Client: The target is a transglycosylase SLT domain-containing protein from an Altiarchaeales archaeon: MAVKITQGCQEREREIREFIEEHSNIFDIDPNLVRALITQESRFKAEAVSPTGAYGLGQFTGIGARQVQNIAAMSDCPDSLELDTFAKQDASQPDVGIKAICATLWWLFNKKYGRVEDKRVQLEAVLTFYNSGGRPAALVVKHGGHDKALPFIEEMPSRYKSQSERYAPEVALWYIAWHELLKPQTTPIQTKLPHDPFIREDHTSLDVRYRALIESLRLLGAEDDDVDVMIDIREGATEVTLIVPGEFFSHVRN

The starting binder is a nanobody: QVQLQESGGGLVQPGGSLRLSCAASGRTSGILGMSWFRQAPGKEREFVAVALWIDGITFYADSVQGRFTVSRDDAKNTVYLQMNSLKPEDTAVYYCAIKVLGPGGSIEEYWGQGTQVTVSA

Here is the predicted structure of the unmutated complex.
């Protein structure tokens, strides 16, 4: 299974990258986790509004916005400026919207689930809480992981089921994908073994293949904003799949 | 902080099988996934397979799909690569890599030293 980060998503991320880096640093949250959450929630569309009234990059509801205000009132909140009056519609403004995401993640990691020692379980509980609330997240902690909690979550009343019971795993996959996309190119020490001093061609090949595929799709009439890029999360990703509306729709989940 | 030890390589005839192991030790809470890569003499390192701890997802390179199977033992923090129907072009040093969440929640990556697989034609 591959995780897709669209060209449009990458372009929108670059426009607001400074806010991601600034607020993730202040709240001590990995910026790629922030990117992953924004990808899942809104695909970096700052003006997104869900049918149920969730707003912005982090898809804040009224309940979520009140939680941000409560976090801002905590004496150890790293930066409460503009969060004490945060309303869900403010989530559409990248600066304060990203700050609110970081404050929420800070509270979840350091307060709500601060005692969870297994970092993968902690991440999964944080993400499950963000999407589905405290009761499903408590099952993740109780059973020692999302995969182990899933049978119990599936038996819960439908009001606790997210639009995707795979929310936490999907965000974690986005997290790995952003990490791979944005990390500096590194050569493993083992590539310098006495048998073969390798030249790394794969650091340029993804970009070249991506551009060639985009160019071919433009000749077929595809719009840049409608083109999705599936990035294989294997190191040195060798496969790019594009999804175009109305032509061929290979949705990434298959 | 994480150490990886590959084992199980060796010499095998075409059509034969081998099973590689990669055991992780040290700070192993927070494993996200373990992967296999390979590097033949004069060639670039290439992806072989991955076992993700998140929902037990596995993924394979096209060149090994259907012949290789990755599996894991969570209690031992170990991943296995069962290699069947081996071909001379599978000859390479096989490396494992692990992605793990570090203390600040950041992804950290560690690599093993490799194990040689030789398929003599």
């Amino acid at each position: 299974m591959a995780v897709k980060i669209t060209q449009g998503c990458q372009e929108r991320e670059r426009e607001i990258r400074e806010f991601i880096e600034e607020h993730s640093n202040i709240f001590d949250i990995d910026p790629n986790l922030v990117r992953a959450l924004i990808t899942q929630e809104s695909r970096f569309k700052a003006e997104a509004v869900s049918p149920t009234g969730a707003y912005g990059l982090g898809q804040f509801t009224g309940i979520g916005a009140r939680q941000v205000q409560n976090i801002a009132a905590m004496s150890d909140c790293p930066d409460s400026l503009e969060l004490d009056t945060f309303a869900k519609q403010d989530a559409s403004q990248p600066d304060v919207g990203i700050k609110a995401i970081c404050a929420t993640l800070w509270w979840l990691f350091n307060k709500k689930y601060g005692r969870v020692e297994d970092k993968r379980v902690q991440l999964e509980a944080v993400l499950t809480f963000y999407n589905s609330g405290g009761r499903p997240a408590a099952l993740v902690v109780k059973h020692g992981g999302h995969d182990k909690a899933l049978p119990f979550i599936e038996e819960m009343p439908s009001r606790y089921k997210s639009q995707s019971e795979r929310y936490a795993p999907e965000v974690a996959l986005w997290y790995i994908a952003w990490h791979e996309l944005l990390k500096p190119q590194t050569t493993p020490i083992q590539t310098k073994l006495p048998h073969d001093p390798f030249i790394r061609e794969d650091h340029t090949s993804l970009d070249v293949r991506y551009r060639a595929l985009i160019e071919s799709l433009r000749l077929l009439g595809a719009e840049d904003d409608d083109v999705d890029v599936m990035i294989d999360i294997r190191e040195g990703a060798t496969e790019v799949t594009l999804i175009v509306p109305g032509e061929f729709f290979s949705h990434v989940r298959n | 902080q994480v150490q990886l030890q590959e084992s199980g390589g060796g010499l095998v005839q075409p059509g034969g099988s081998l099973r590689l192991s990669c055991a992780a030790s040290g700070r192993t809470s927070g494993i996200l996934g373990m992967s296999w890569f390979r590097q033949a003499p004069g060639k670039e390192r290439e992806f072989v397979a991955v076992a993700l701890w998140i929902d037990g997802i596995t993924f394979y390179a096209d060149s090994v799909q259907g012949r290789f199977t990755v599996s894991r033992d969570d209690a031992k923090n170990t991943v296995y690569l069962q290699m069947n129907s081996l071909k001379p072009e599978d000859t390479a040093v096989y490396y494992c890599a692990i992605k793990v969440l570090g203390p600040g929640g950041s992804i950290e990556e560690y690599w093993g030293q490799g194990t040689q697989v030789t398929v003599s034609a």

Where does it sit?

Consultant: On a largely helical surface that includes target residues K119, R120, L123, Y175, I176 and E180. Numbering is sequential along each chain, not by an antibody scheme. Structures and outcomes are all computed, with effects inferred by comparing predicted interfaces.

Client: In binder CDR1, G30 grazes target D118, K119 and R120, while L32 rests against R120 and I176. Does G30P/L32I make it stick better?

Consultant: No, predicted binding is worse, with no reliable pose. Proline and beta-branched isoleucine may both restrict the loop.

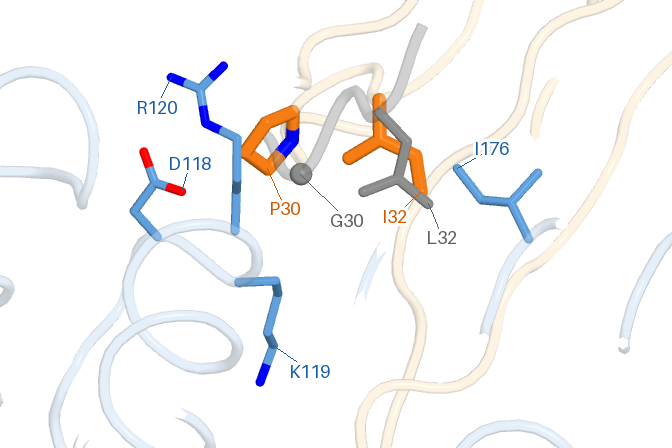
G30P/L32I by target D118, K119, R120 and I176, with old side chains gray, new ones orange and target residues blue. Each close-up shows one of several predicted models, with close polar atoms joined by dashes; only those that persist from model to model count as bonds in the text.

Client: In CDR3, L101 packs against target K119, L123 and Y175, and S106 hydrogen-bonds to target D30. How would you classify binding with L101D/S106Y?

Consultant: Sharply decreased in the prediction, which finds no dependable pose. Burying a carboxylate against L123 and Y175 could be costly, though the tyrosine may contribute.

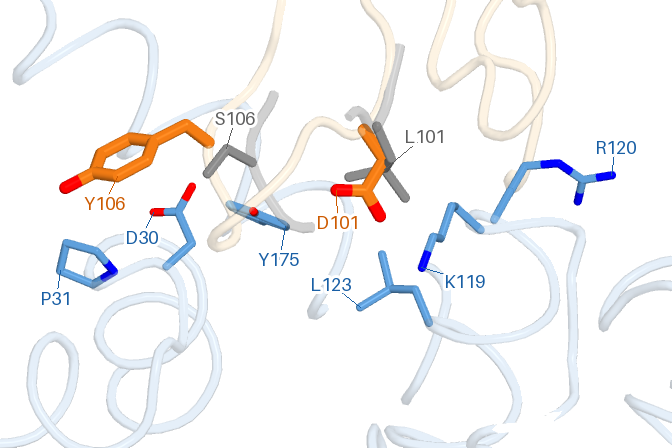
L101D/S106Y with target D30, K119, L123 and Y175.

Client: In CDR2, D55 forms a salt bridge with target R166 and contacts P169, while I57 lies against M1. Is D55G/I57V likely to strengthen binding?

Consultant: Yes, the prediction improves, making this mutant the running best. The pose moves, G55 only brushes P169, and V57 has no lasting contact. Lost contacts don't explain a gain, but perhaps smaller residues let the loop settle differently.

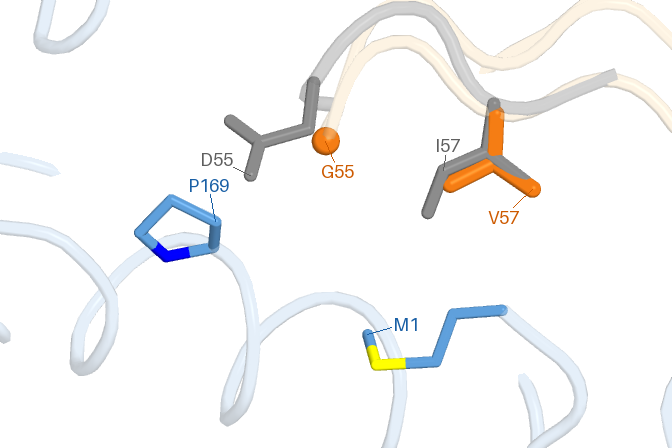
D55G/I57V with target M1 and P169.

Client: CDR3's E109 pairs with target K183 but lies near the like-charged E180. Would V57P/E109Y, which also replaces that free valine, outcompete the running best?

Consultant: No, it is predicted to lose badly, and its placement is uncertain. Tyrosine forfeits the salt bridge, and proline may distort CDR2.

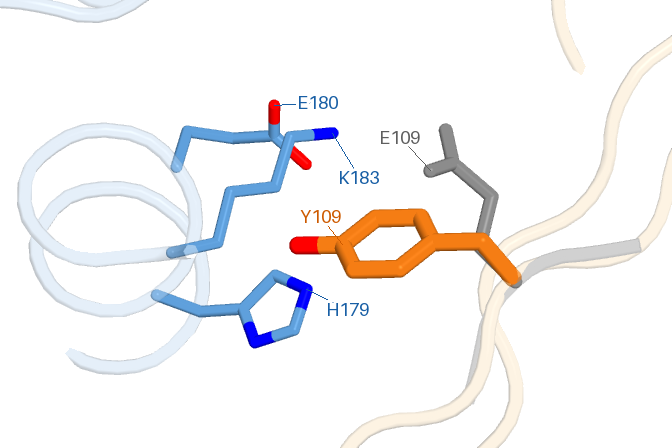
E109Y with target H179, E180 and K183.

Client: CDR3's P103 makes a backbone hydrogen bond to target K119, and I107 nestles against Y175, I176 and H179. How would P103N/I107H change engagement?

Consultant: It greatly weakens modelled engagement, leaving no trustworthy pose. Asparagine may loosen the loop, while histidine brings polarity to a largely nonpolar contact.

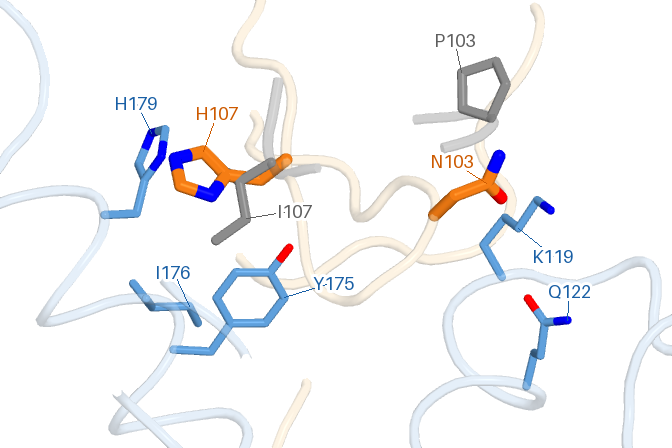
P103N/I107H with target K119, Y175, I176 and H179.

Client: G30 still skims target D118, K119 and R120, and P103 keeps its bond to K119. Does G30Y/P103L raise binding?

Consultant: It doesn't; predicted binding falls steeply, without a clear pose. Both mutants replacing P103 fare badly, so its rigidity may matter, though neither isolates it.

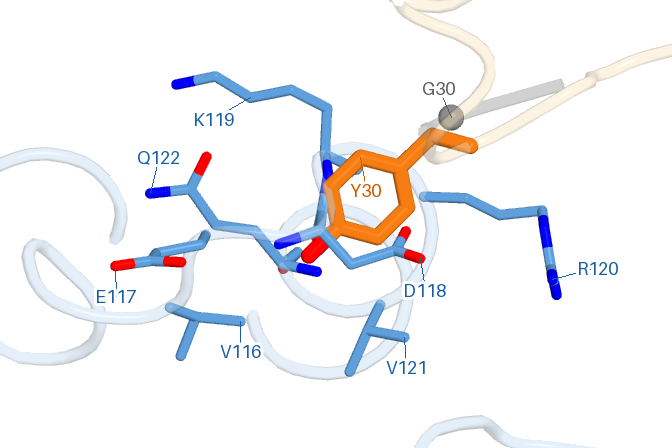
G30Y beside target D118, K119 and R120.

Client: L32 now only grazes target I176, and CDR2's F59 leans on M1. Does L32V/F59L give a better hold?

Consultant: No, the computed hold is much worse, and no pose is convincing. Both side chains shrink and may fall short of the target.

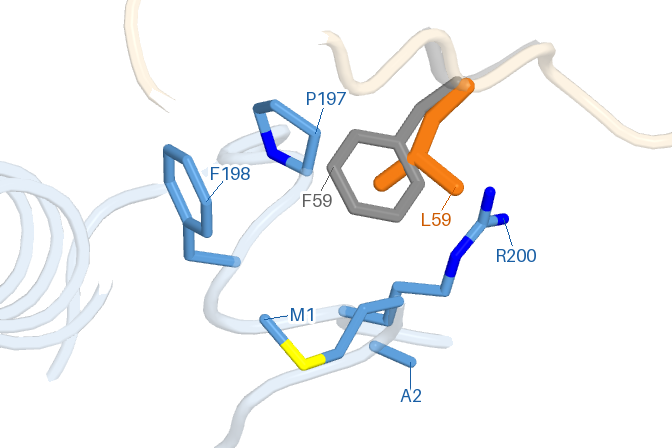
F59L near target M1 and A2.

Client: CDR2's L52 lightly touches target L173, as G30 does the D118 to R120 stretch. Is binding increased, decreased or unchanged with G30E/L52Y?

Consultant: Heavily decreased, by prediction, with no secure pose. Tyrosine may be too bulky beside L173, and glutamate could be repelled by D118.

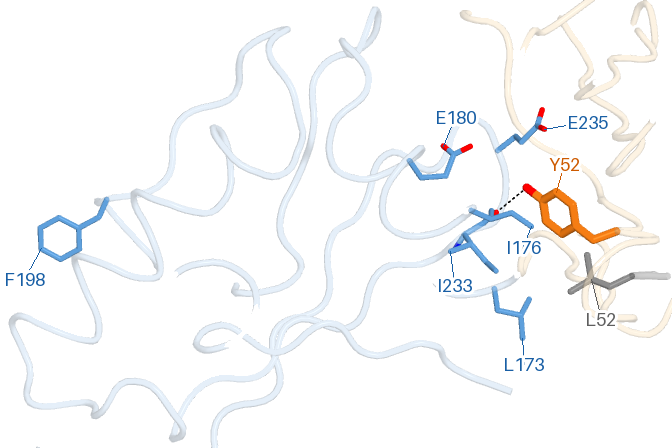
L52Y with target L173, I176 and E180.

Client: CDR2's I54 fits against target R120, E124, P169 and A172, and I107 against Y175, I176 and H179. Is I54N/I107A likely to strengthen binding?

Consultant: No, it is expected to weaken it greatly, and the pose is unresolved. Removing nonpolar bulk from both loops probably undermines their packing.

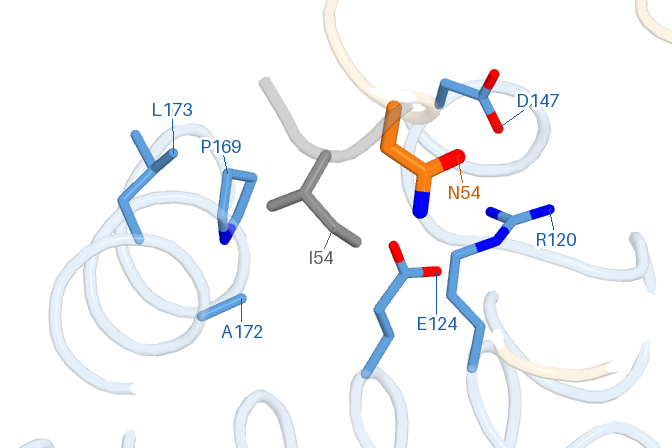
I54N among target R120, E124, P169 and A172.

Client: F59 contacts target M1, and S106 bonds to D30. Would F59Y/S106V outcompete the running best?

Consultant: No, it is predicted to lose, again lacking a reliable pose. Valine has no hydroxyl to offer D30, though the one added at 59 could also interfere.

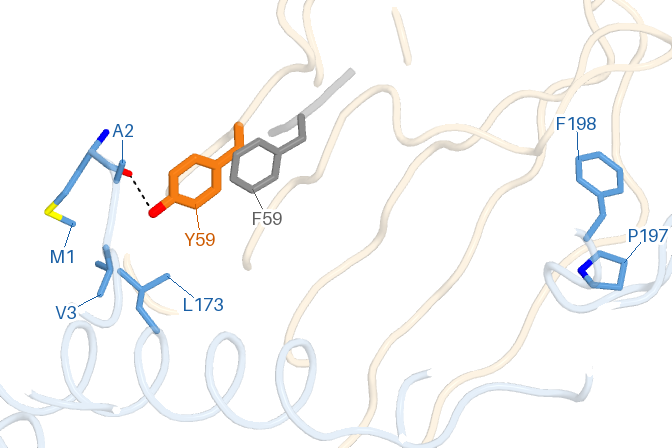
F59Y with target M1, A2 and V3.

Client: With L52 just reaching target L173 and S106 bonded to D30, how would L52V/S106R change engagement?

Consultant: It strengthens predicted engagement greatly and becomes the running best. In a shifted pose, R106 forms a salt bridge with target D28 and lies against D30, while V52 brushes A172, L173 and I176. Binder L32 gains Y175, I54 gains H146, and the G55 backbone hydrogen-bonds to D147. A positive side chain plausibly suits that acidic loop, but the valine may share the credit.

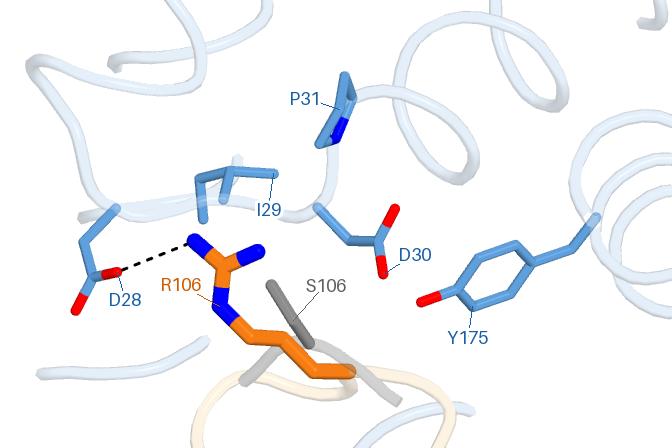
S106R with target D28, I29 and D30.

Client: I107 now packs against target Y175 and H179, with a backbone bond to Y175, and E109 still pairs with K183. Does I107Y/E109Y raise binding?

Consultant: It doesn't; modelled binding drops sharply, and the placement is doubtful. The ring at 107 may not fit, and the K183 salt bridge is again given up.

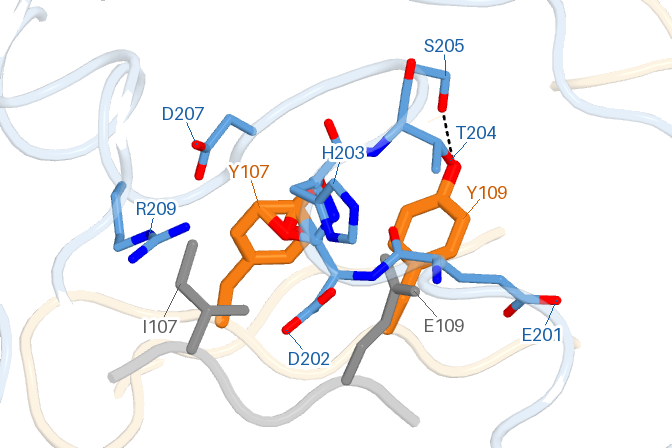
I107Y/E109Y with target E201, D202, H203 and R209.

Client: I54 contacts target R120, E124, H146, A168, P169 and A172, and I107 sits on Y175 and H179. Does I54L/I107V make it stick better?

Consultant: No, predicted binding is much worse. The pose shifts, and L54 loses R120 and H146. V107 keeps its packing partners, but its backbone bonds to D30 instead of Y175. Shape seems to matter beyond hydrophobicity, at one position or both.

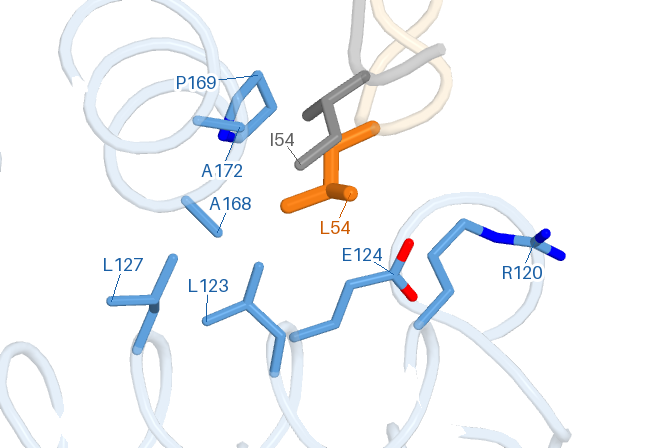
I54L with target R120, E124, A168, P169 and A172.

Client: L32 rests on target Y175 and I176, and CDR3's G104 grazes F109. How would you classify L32M/G104N?

Consultant: Predicted binding is decreased. As the pose moves, M32 adds target A172, and N104 packs against F109 and hydrogen-bonds to N110 and the D28 backbone. These additions don't explain the decline; perhaps the loop needs glycine's freedom.

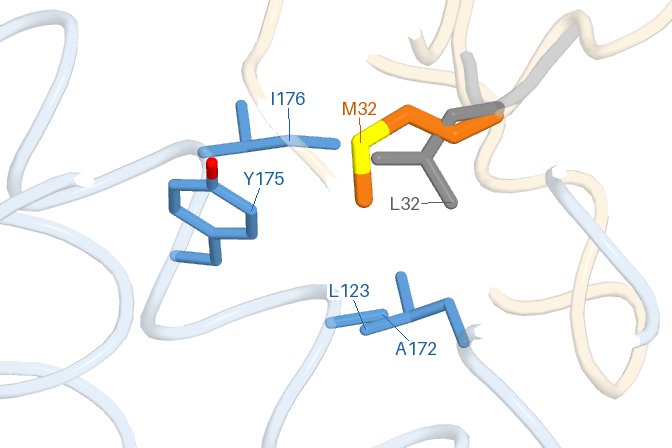
L32M with target L123, A172, Y175 and I176.

Client: CDR2's G56 skims target D147, and I107 retains its Y175 and H179 contacts. Is G56D/I107L likely to strengthen binding?

Consultant: Yes, the prediction improves, so this is the running best. The pose adjusts, and L107 keeps that packing while its backbone bonds to both target D30 and Y175. Binder L32 gains L123 and E109 gains H179, though K99 stops packing against E180. D56 has no steady partner, so leucine's fit is the likelier cause, without being isolated.

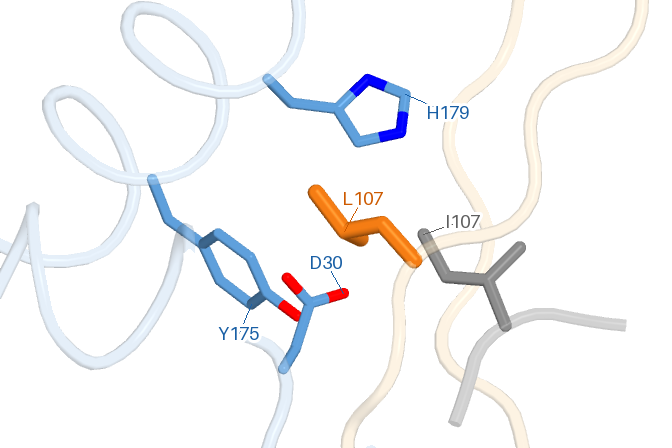
I107L with target D30, Y175 and H179.

Client: L32 now sits among target L123, A172, Y175 and I176, and G55's backbone bonds to D147. Would L32E/G55L outcompete the running best?

Consultant: No, it is expected to lose heavily, with no credible pose. Glutamate puts charge into a hydrophobic patch, and leucine may crowd the CDR2 turn.

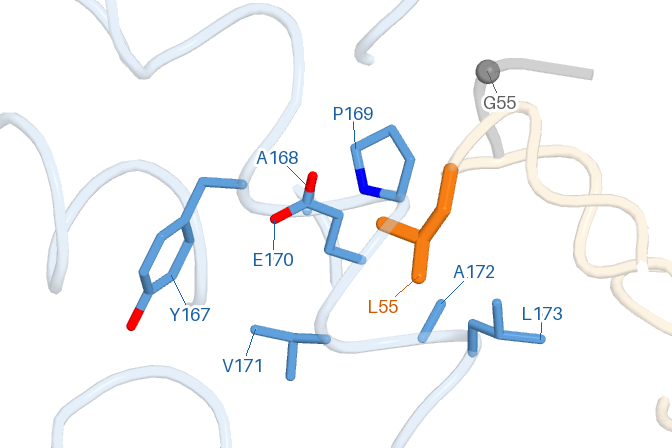
G55L near target A168, P169 and A172.

Client: G30 brushes target R120. CDR3's K99 packs against I176 and H179 and forms a salt bridge with E180, near the like-charged K183. How would G30H/K99G change engagement?

Consultant: It weakens computed engagement. H30 packs against target D118 and K119, hydrogen-bonding to D118 and the K119 backbone. Binder L107 gains I176 and W111 gains K183, but G99 has no stable contact and I54 loses A172. Losing the lysine's salt bridge and packing probably outweighs the gains.

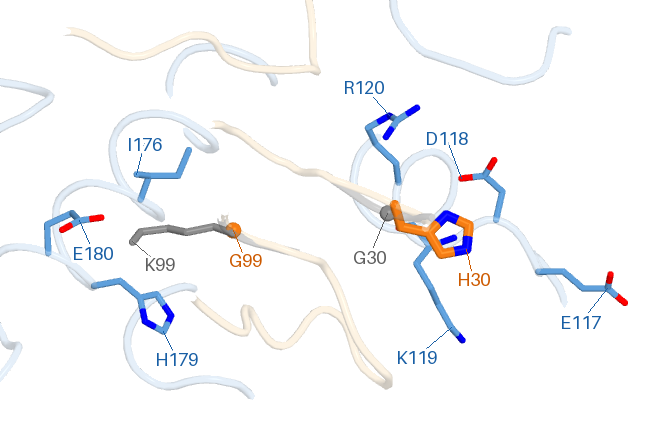
G30H/K99G with target D118, K119, I176, H179 and E180.

Client: Which design comes out best overall?

Consultant: The one carrying L52V/D55G/G56D/I57V/S106R/I107L, with a confidently modelled interface and far better predicted binding than the start: QVQLQESGGGLVQPGGSLRLSCAASGRTSGILGMSWFRQAPGKEREFVAVAVWIGDVTFYADSVQGRFTVSRDDAKNTVYLQMNSLKPEDTAVYYCAIKVLGPGGRLEEYWGQGTQVTVSA

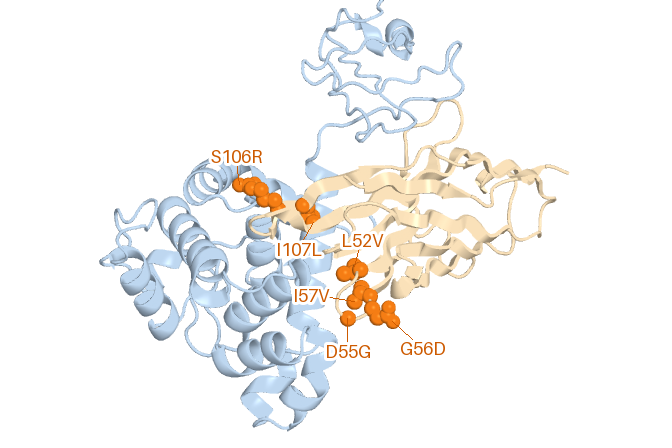
The final complex, with the target pale blue, the binder pale orange and side chains that differ from the start as orange spheres.

Client: So what does this target want from a binder?

Consultant: The predictions favor nonpolar packing on its helices: binder L32 and L101 around target L123, I54 against P169 and A172, and L107 on Y175 and H179. Around that core they favor complementary charges, with binder R106 to target D28, K99 to E180 and E109 to K183. In CDR2 they favor a compact V52, G55 with its backbone bond to target D147, and F59 against target A2 and V3.

Substitutions always came in pairs, so individual preferences remain inferences. Still, the predictions argue against charged or smaller residues at the core positions, aromatic rings at 52 or 107, giving up those charge pairs, and replacing G30, P103 or G104, which may shape the loops.